# Tuning an antibody against a nucleotidyltransferase domain protein

The starting design was an antibody Fv lying across a helix and neighboring loops of its target, a polymerase beta nucleotidyltransferase domain-containing protein from the Patescibacteria group.

Target: MIKRKYLKEITKTICRIQPNKNAQFFIYGSSLIKKRFGDVDLGIMGDVKKVDIIKLKEEFTNSTLPYFVDVVNFNTASKAFKENVFNKKIVWIKP

Starting design: VH: EVQLQQSGPVLVKPGASVKISCKASGYIFTVYAMHWVRQSNGKSLEWIGRIEPSKGSTSYKHNFKDKASLTVDKSSSTAYMELHSLTSEDSAVYYCARVLLDYWGQGTTLTVSS VL: QAVVTQESALTTSPGETVTLTCRSSTGEDAEDQRFNWVQEKPDHLFTGLIAGTSRRLPGVPARFSGSLIGDKAALTITGAQTEDEAIYFCALMHGDLLVFGGGTKLTVL

Folding the sequences together gives this model.
């Protein structure tokens, strides 16, 4: 499971890009369930600018976190994928 | 295709400074930080530092803070490493590598000869 | 200062499974550390294999995998091939610092 200090760092990174008020951010996937994981999946939905997605990918690509943060745009994801994700544990991030 | 093309081999005397270039192509230069690494004795790798091209921000291994200066030219997608006050112990092959260590330059051989 | 320790050399044969290991001296749990694996082939040809401990980089053959085994990072080659003969470096991301191991020379006979 992802440690609180890394959730705080991910939250700070999101705050730095100054997203639109109606943009929504959440953690999903194995980092919330497994003892050991390699990646953190960050879902983005709502009023999200393309430039902000690129900035987030840049920030996480260059970060010192012990794992990758994969940024996934749920506005363009398949309905089946979204249902599978939201039927499992998620953690909302409030910037 | 991602490529990192480094400047050619350099032969200098002790006390000199040199500037090694690393020209990037095949990706958006500003999205990926660049590491600089040297290889001595044909095996050991030593990290020197990294630079984030978008901001120019740098981090160095502490013993290289006074030895190396990292810069970028965003307009030419080129990273630079300047090495100062060279001694024979600085003779090595120097590499640029993208932050994921996924793509590496071909290496620049530096020979410091008294 | 962190130290990264690797086997100096390993020998395997074509078709066999071989595992290279990487241990840091930090005392931190391996899950809080980021390990990368890099292959050096003759004439200073460096190629990334694994980033972030377990992510296989694009274009890397599926026989290469990264994992954690106890307190170590591991690179496993399932069904080694003769072209896998190379030196393999482990790199640890520790804070802002990147630390390389001494490299493992893999011989495939």
């Amino acid at each position: 499971m992802i440690k609180r200090k890394y959730l705080k760092e991910i939250t700070k990174t999101i705050c730095r890009i100054q997203p639109n008020k109606n943009a929504q951010f959440f953690i999903y996937g194995s980092s919330l369930i497994k003892k050991r994981f390699g990646d953190v999946d960050l879902g983005i939905m709502g009023d999200v600018k393309k430039v902000d997605i690129i900035k987030l990918k840049e920030e996480f690509t260059n970060s010192t976190l012990p794992y990758f943060v994969d940024v996934v745009n749920f506005n363009t994801a398949s309905k089946a994928f979204k249902e599978n994700v939201f039927n499992k544990k998620i953690v909302w991030i409030k910037p | 295709e991602v490529q990192l093309q480094q400047s050619g081999p350099v032969l200098v005397k002790p006390g000199a400074s040199v500037k090694i270039s690393c020209k990037a192509s095949g990706y958006i230069f500003t999205v990926y930080a660049m590491h600089w690494v040297r290889q001595s004795n044909g095996k050991s790798l030593e990290w020197i530092g990294r630079i984030e091209p978008s901001k120019g921000s740098t981090s160095y291994k502490h013993n290289f803070k006074d030895k190396a200066s990292l810069t970028v030219d965003k307009s030419s997608s080129t990273a630079y490493m300047e090495l100062h006050s060279l001694t024979s112990e600085d003779s090595a092959v120097y590499y640029c590598a993208r932050v994921l260590l996924d793509y590496w330059g071909q290496g620049t051989t530096l020979t410091v000869s008294s | 200062q962190a130290v990264v320790t690797q086997e100096s050399a390993l020998t395997t044969s074509p078709g066999e499974t071989v595992t290279l290991t990487c241990r840091s001296s930090t005392g931190e749990d391996a899950e809080d550390q980021r390990f990368n694996w890099v292959q050096e082939k003759p004439d200073h040809l460096f190629t990334g294999l694994i980033a972030g401990t377990s992510r296989r980089l694009p274009g890397v053959p599926a026989r290469f995998s990264g994992s954690l085994i106890g307190d170590k990072a591991a690179l496993t080659i399932t069904g080694a091939q003769t072209e896998d003969e190379a030196i393999y470096f482990c790199a640890l991301m520790h804070g802002d610092l990147l630390v390389f191991g001494g490299g493992t020379k893999l011989t495939v006979l």

Numbering is sequential along each chain, not by an antibody convention. Antibody residues are marked heavy or light; all others belong to the target. Structures and binding changes alike were computed predictions, not measurements.

The heavy chain held the helix. Heavy Val31 and Tyr32 rested against Glu58 and Thr61, while heavy Arg50 and the backbones of heavy Val31 and Ala33 hydrogen-bonded to Asn62. Heavy Ser54 bonded to Glu58, and heavy Lys55 paired with Glu59. In the target's loops, light Asp32 formed a salt bridge with Lys3, and light Arg55 with Asp39 and Asp70. Light Arg55 and heavy Leu100 both leaned on Phe68.

## Heavy Glu52→His

Histidine at heavy 52, in CDR-H2, left predicted binding about the same. The glutamate had only grazed Asn62, whereas histidine packed against and hydrogen-bonded to Glu58 and Asn62. Heavy Arg50 lost its bond to the Asn62 backbone, perhaps cancelling the gain.

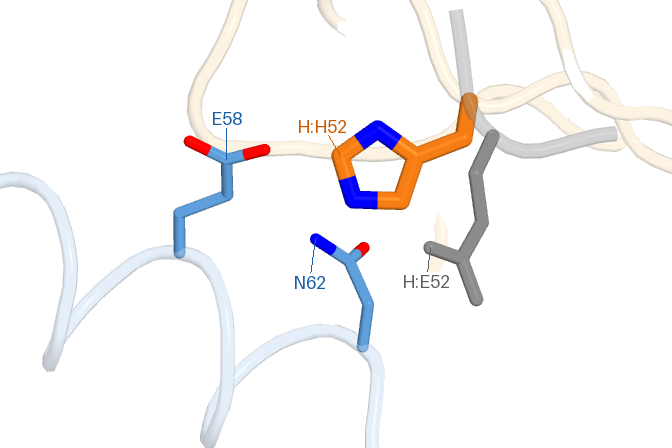
Heavy Glu52→His beside target Glu58 and Asn62, with the old side chain gray, the new one orange and target residues blue. Only one of the repeated predictions is pictured each time, with dashes for its possible hydrogen bonds; some don't hold up in repeat predictions, and the text doesn't count them.

## Light Ala51→Ile

The calculation was indifferent to isoleucine at light framework position 51. Alanine had brushed Phe68, and isoleucine found no steady partner, although heavy Leu100 gained contact with Thr61. Alanine stayed.

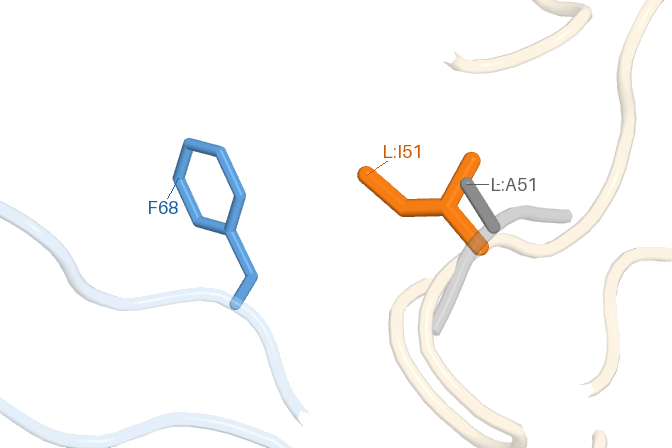
Light Ala51→Ile beside target Phe68.

## Light Arg34→Ile

Replacing light Arg34 with isoleucine gave a far poorer predicted binder. This CDR-L1 arginine had only skimmed Ser63, Leu65, Pro66 and Phe68, yet the variant could not be placed reliably. A long polar side chain may suit that loop's backbone better than a branched hydrocarbon.

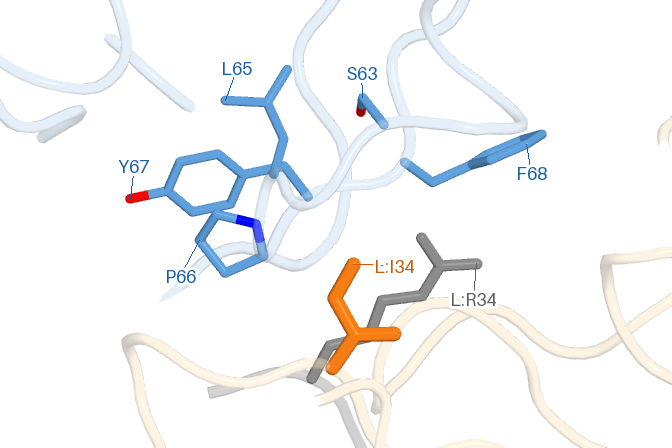
Light Arg34→Ile with target Ser63 and Leu65 through Phe68.

## Light Glu31→Met + light Arg55→Tyr

With methionine at light 31 and tyrosine at light 55, the variant was predicted to bind more weakly. Methionine, in CDR-L1, packed against Arg36 and Phe37, replacing the glutamate's glancing contacts. Tyrosine, in CDR-L2, kept Phe68 but gave up the salt bridges to Asp39 and Asp70. The lost charge may have outweighed the added packing, though neither replacement was tested alone.

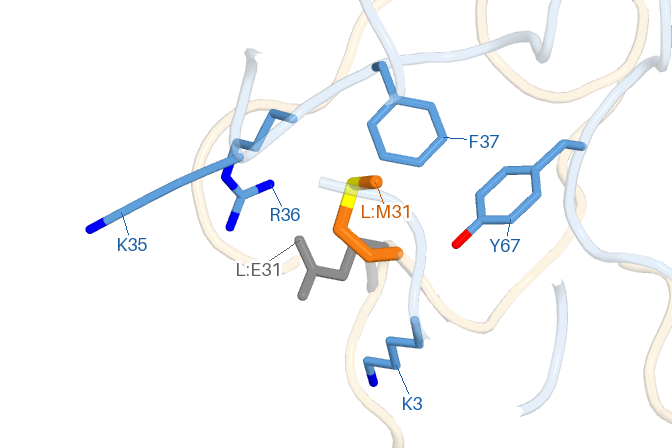
Light Glu31→Met with target residues including Lys3, Arg36 and Phe37.

## Light Glu31→Trp + light Arg34→Phe

Tryptophan at light 31 with phenylalanine at light 34 was disfavored by the calculation. Two charged CDR-L1 residues with faint contacts became bulky aromatics, and no dependable binding geometry emerged to show which was responsible.

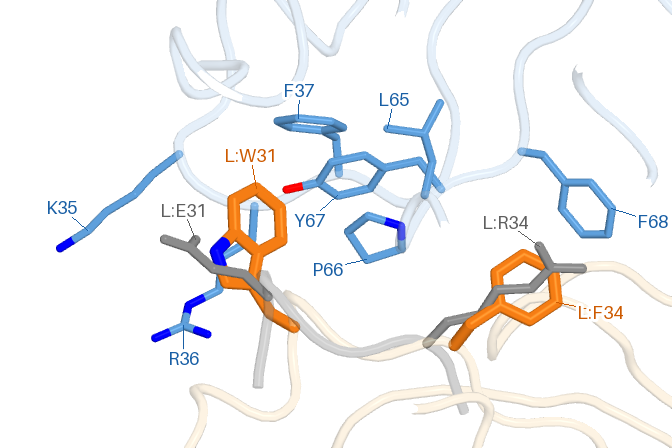
Light Glu31→Trp + light Arg34→Phe with target Lys35 through Phe37 and Leu65 through Phe68.

## Light Asp32→Met

The variant with methionine at light 32 was predicted to bind far more weakly. The CDR-L1 aspartate had paired with Lys3, and without it the modelled complex became uncertain. A greasy side chain was probably a poor partner for this basic patch.

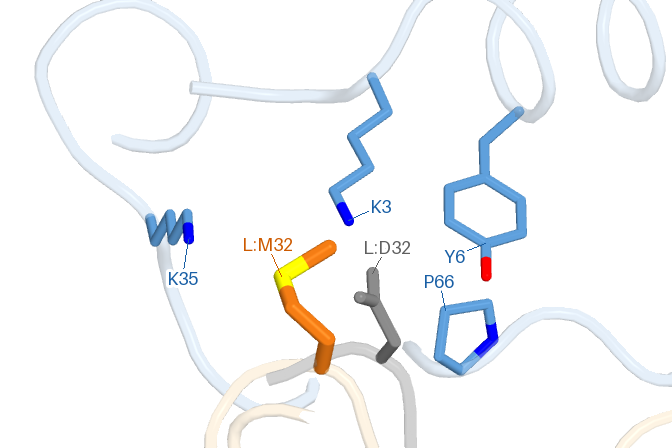
Light Asp32→Met with target Lys3, Tyr6, Lys35 and Pro66.

## Light Asp96→Pro

Proline at light 96, in CDR-L3, made little difference to predicted binding and was not kept. Like the aspartate, it merely brushed Thr64, suggesting a tolerant position at the rim.

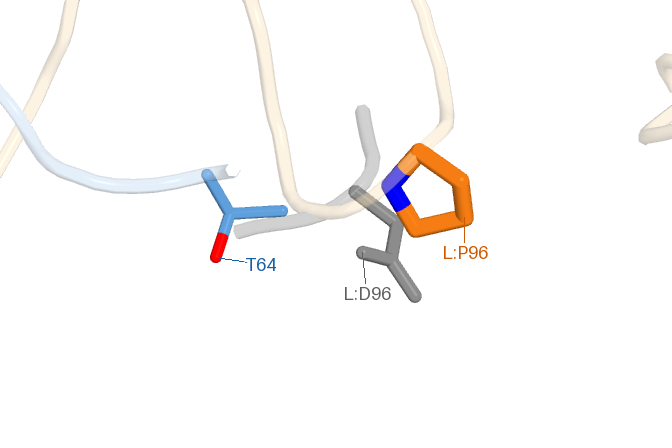
Light Asp96→Pro beside target Thr64.

## Heavy Val31→Ile

Isoleucine at heavy 31 made a better predicted binder and entered the parent sequence. Where the CDR-H1 valine had rested on Glu58, isoleucine lay against Ile54, Lys57 and Thr61, keeping the backbone bond to Asn62. The extra carbon plausibly covered more of the helix face.

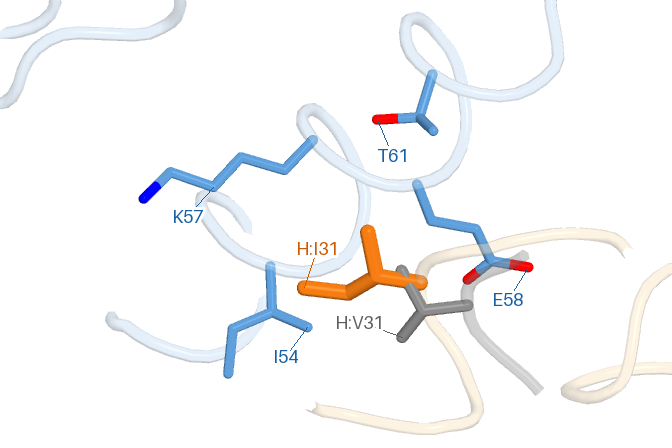
Heavy Val31→Ile with target Ile54, Lys57, Glu58 and Thr61.

## Light Asp32→Ser + light Gly95→Val

The calculation strongly disfavored serine at light 32 combined with valine at light 95. In the parent sequence, the aspartate engaged Lys3 and Tyr6, and the CDR-L3 glycine lay just within reach of Thr64. The variant had no trustworthy placement. Serine may have been too short, or valine too bulky.

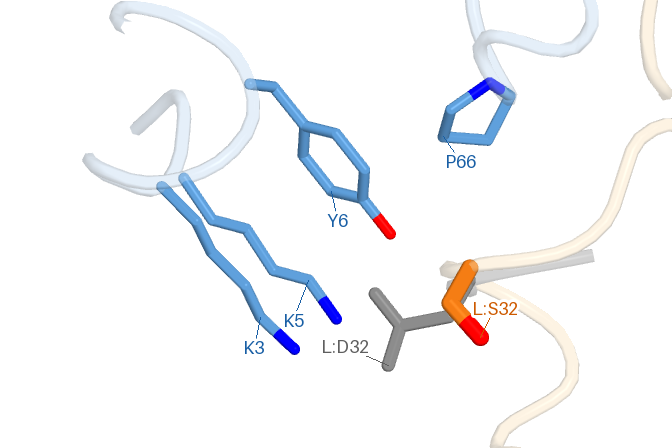
Light Asp32→Ser with target Lys3, Lys5, Tyr6 and Pro66.

## Light Gly52→Tyr

With tyrosine at light 52, the antibody was predicted to bind more tightly, and the replacement was carried forward. The CDR-L2 glycine had hardly reached Pro66 and Phe68; the new ring packed against Tyr67 and Phe68, and light Arg34 gained a bond to the Leu65 backbone. These gains apparently outweighed the loss of Phe68 contacts from heavy Leu100 and light Ala51, and of the bridge from light Arg55 to Asp70.

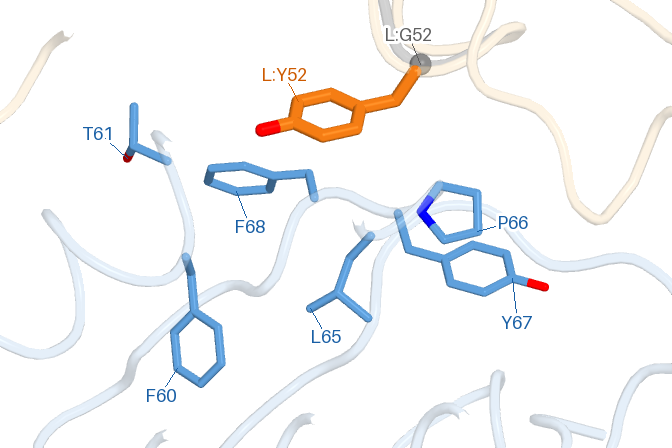
Light Gly52→Tyr with target residues including Pro66, Tyr67 and Phe68.

## Heavy Tyr32→Lys

Lysine at heavy 32 produced a poorer predicted binder. The CDR-H1 tyrosine had rested on Thr61, whereas lysine scarcely met Thr61 or Asn62. Heavy Ile31 also lost Ile54, and heavy Ser54 its bond to Glu58. The broad ring probably seated against the helix better than a flexible, charged chain.

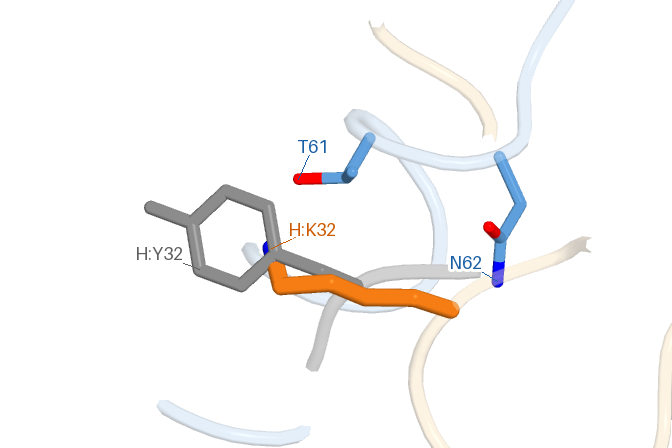
Heavy Tyr32→Lys beside target Thr61 and Asn62.

## Light Asp32→Asn

Predicted binding held roughly level with asparagine at light 32, so the parent sequence stood. Aspartate had bridged to Lys3 and Lys5 and hydrogen-bonded to Tyr6; asparagine packed against Lys3 and Tyr6 and bonded to Tyr67. Set beside methionine and serine, this suggested that size and hydrogen bonding mattered more than charge, although a new bridge from light Glu31 to Arg36 may have compensated.

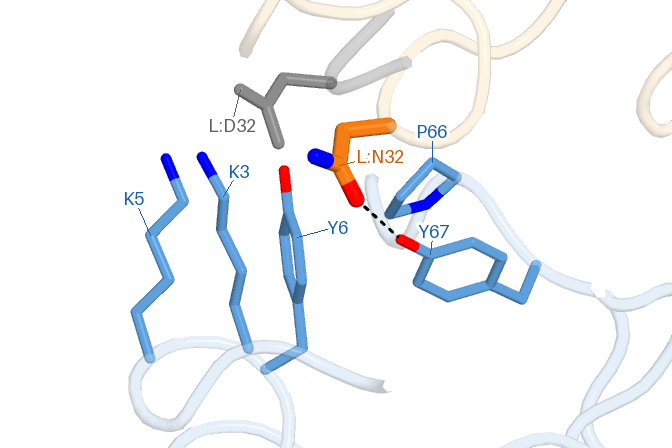
Light Asp32→Asn with target Lys3, Lys5, Tyr6, Pro66 and Tyr67.

## Heavy Lys55→Leu

Leucine at heavy 55 weakened predicted binding. The CDR-H2 lysine had formed a salt bridge with Glu59, while leucine made no lasting contact. This acidic spot on the helix seemed to need a positive partner.

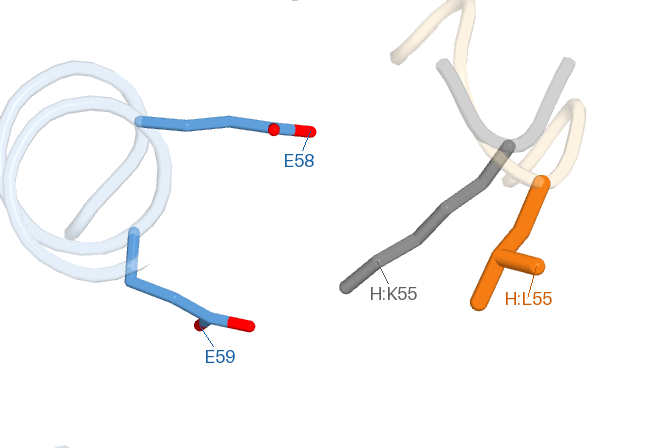
Heavy Lys55→Leu beside target Glu58 and Glu59.

## Heavy Ile31→Leu

Leucine at heavy 31 was about as good a predicted fit as isoleucine, which was retained. It kept the Glu58 packing and the backbone bond to Asn62 but lost Ile54. The earlier gain over valine thus probably reflected hydrophobic bulk more than that particular contact.

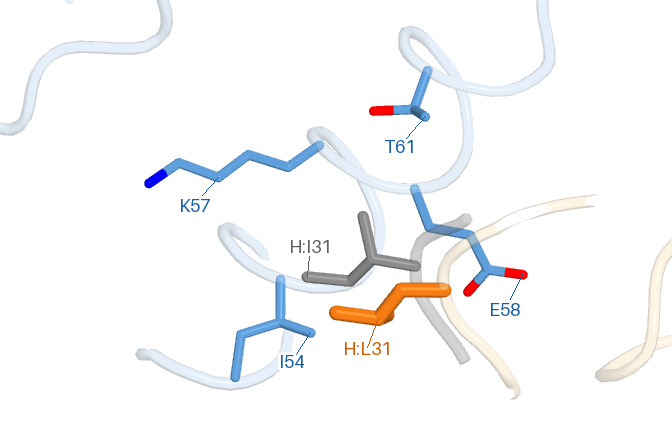
Heavy Ile31→Leu with target Ile54, Lys57, Glu58 and Thr61.

## Light Arg55→Lys + light Asp96→Lys

Lysines at light 55 and 96 were favored by the calculation, and both joined the parent sequence. Light Lys55 preserved the arginine's bridge to Asp39 and its packing against Phe68. Light Lys96 grazed Thr64, as aspartate had, and also Asn62, against which heavy Glu52 now packed. These small shifts did not clearly explain the gain or assign it to either replacement.

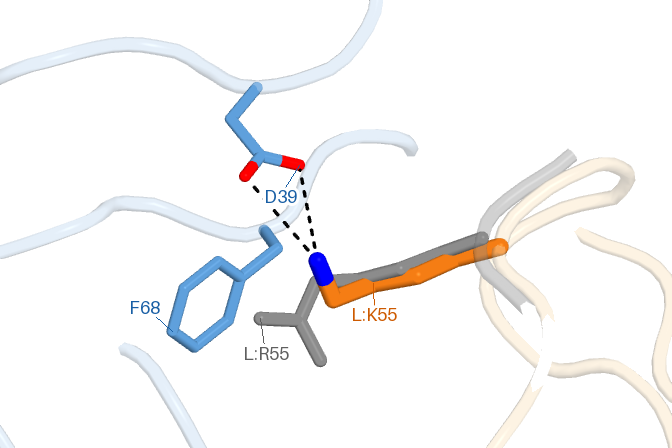
Light Arg55→Lys beside target Asp39 and Phe68.

## Heavy Ala33→Phe + light Gly95→Ala

Phenylalanine at heavy 33 with alanine at light 95 made a poorer predicted binder. The CDR-H1 phenylalanine kept the backbone bond to Asn62 and added packing there, but heavy Arg50 lost its bond to that residue, and heavy Ile31 lost Ile54 and Thr61. Light 95 lost its faint touch on Thr64. The ring may have crowded the helix, though the alanine could also have contributed.

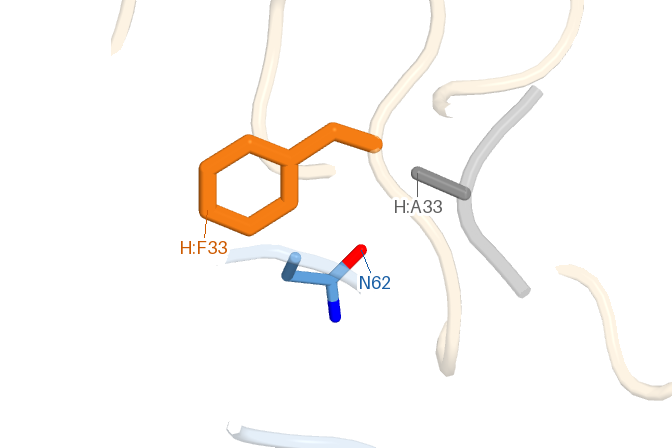
Heavy Ala33→Phe beside target Asn62.

## Heavy Ala33→Thr + light Lys55→Met

The variant pairing threonine at heavy 33 with methionine at light 55 was predicted to bind far more weakly. Threonine added a hydrogen bond to Asn62, while heavy Glu52 lost Asn62 and heavy Ile31 lost Thr61. Methionine still lay against Phe68 but could not pair with Asp39. Lost charge, crowding near Asn62, or both could account for the drop.

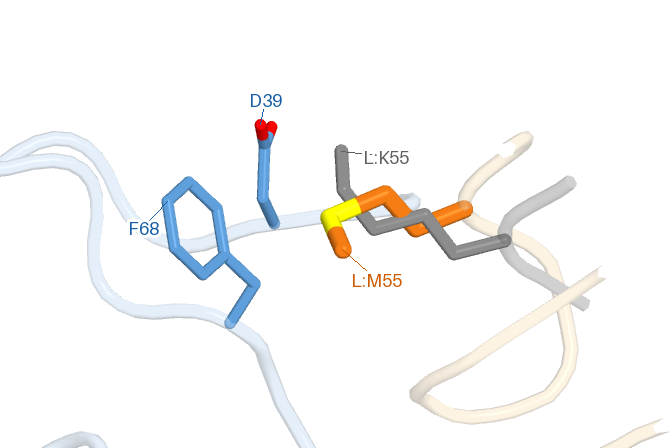
Light Lys55→Met beside target Asp39 and Phe68.

## The resulting design and what the target wants

The best design carried heavy Val31→Ile + light Gly52→Tyr + light Arg55→Lys + light Asp96→Lys. It was a far better predicted binder than the start, with a confidently modelled interface.

Final design: VH: EVQLQQSGPVLVKPGASVKISCKASGYIFTIYAMHWVRQSNGKSLEWIGRIEPSKGSTSYKHNFKDKASLTVDKSSSTAYMELHSLTSEDSAVYYCARVLLDYWGQGTTLTVSS VL: QAVVTQESALTTSPGETVTLTCRSSTGEDAEDQRFNWVQEKPDHLFTGLIAYTSKRLPGVPARFSGSLIGDKAALTITGAQTEDEAIYFCALMHGKLLVFGGGTKLTVL

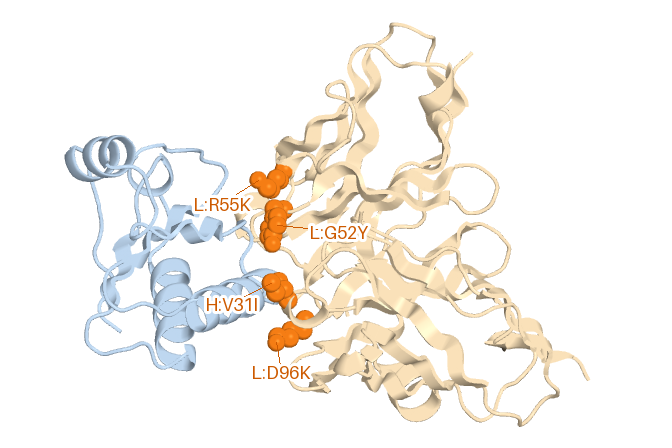
The whole final complex, with the target pale blue, the antibody pale orange and side chains that differ from the start as orange spheres.

Along the helix, the predictions favored isoleucine or leucine at heavy 31, tyrosine at heavy 32 against Thr61, and lysine at heavy 55 opposite Glu59. Asn62 was held largely by hydrogen bonds involving backbone, and variants adding side-chain contacts to it through replacements at heavy 33 or 52 brought no predicted benefit.

Over the loops, they favored an aromatic ring at light 52 against Tyr67 and Phe68, arginine at light 34 along the Ser63 and Leu65 backbone, and aspartate or asparagine at light 32 near Lys3 and Tyr6. Paired replacements pointed, less firmly, to a positive charge at light 55 facing Asp39 and to small residues at heavy 33 and light 95, while light 96 accepted varied chemistry. The main thing to avoid was trading a salt-bridging or backbone-binding side chain for a hydrophobic one. Added packing was favored where it extended an existing nonpolar contact or brought a ring alongside the target's aromatics.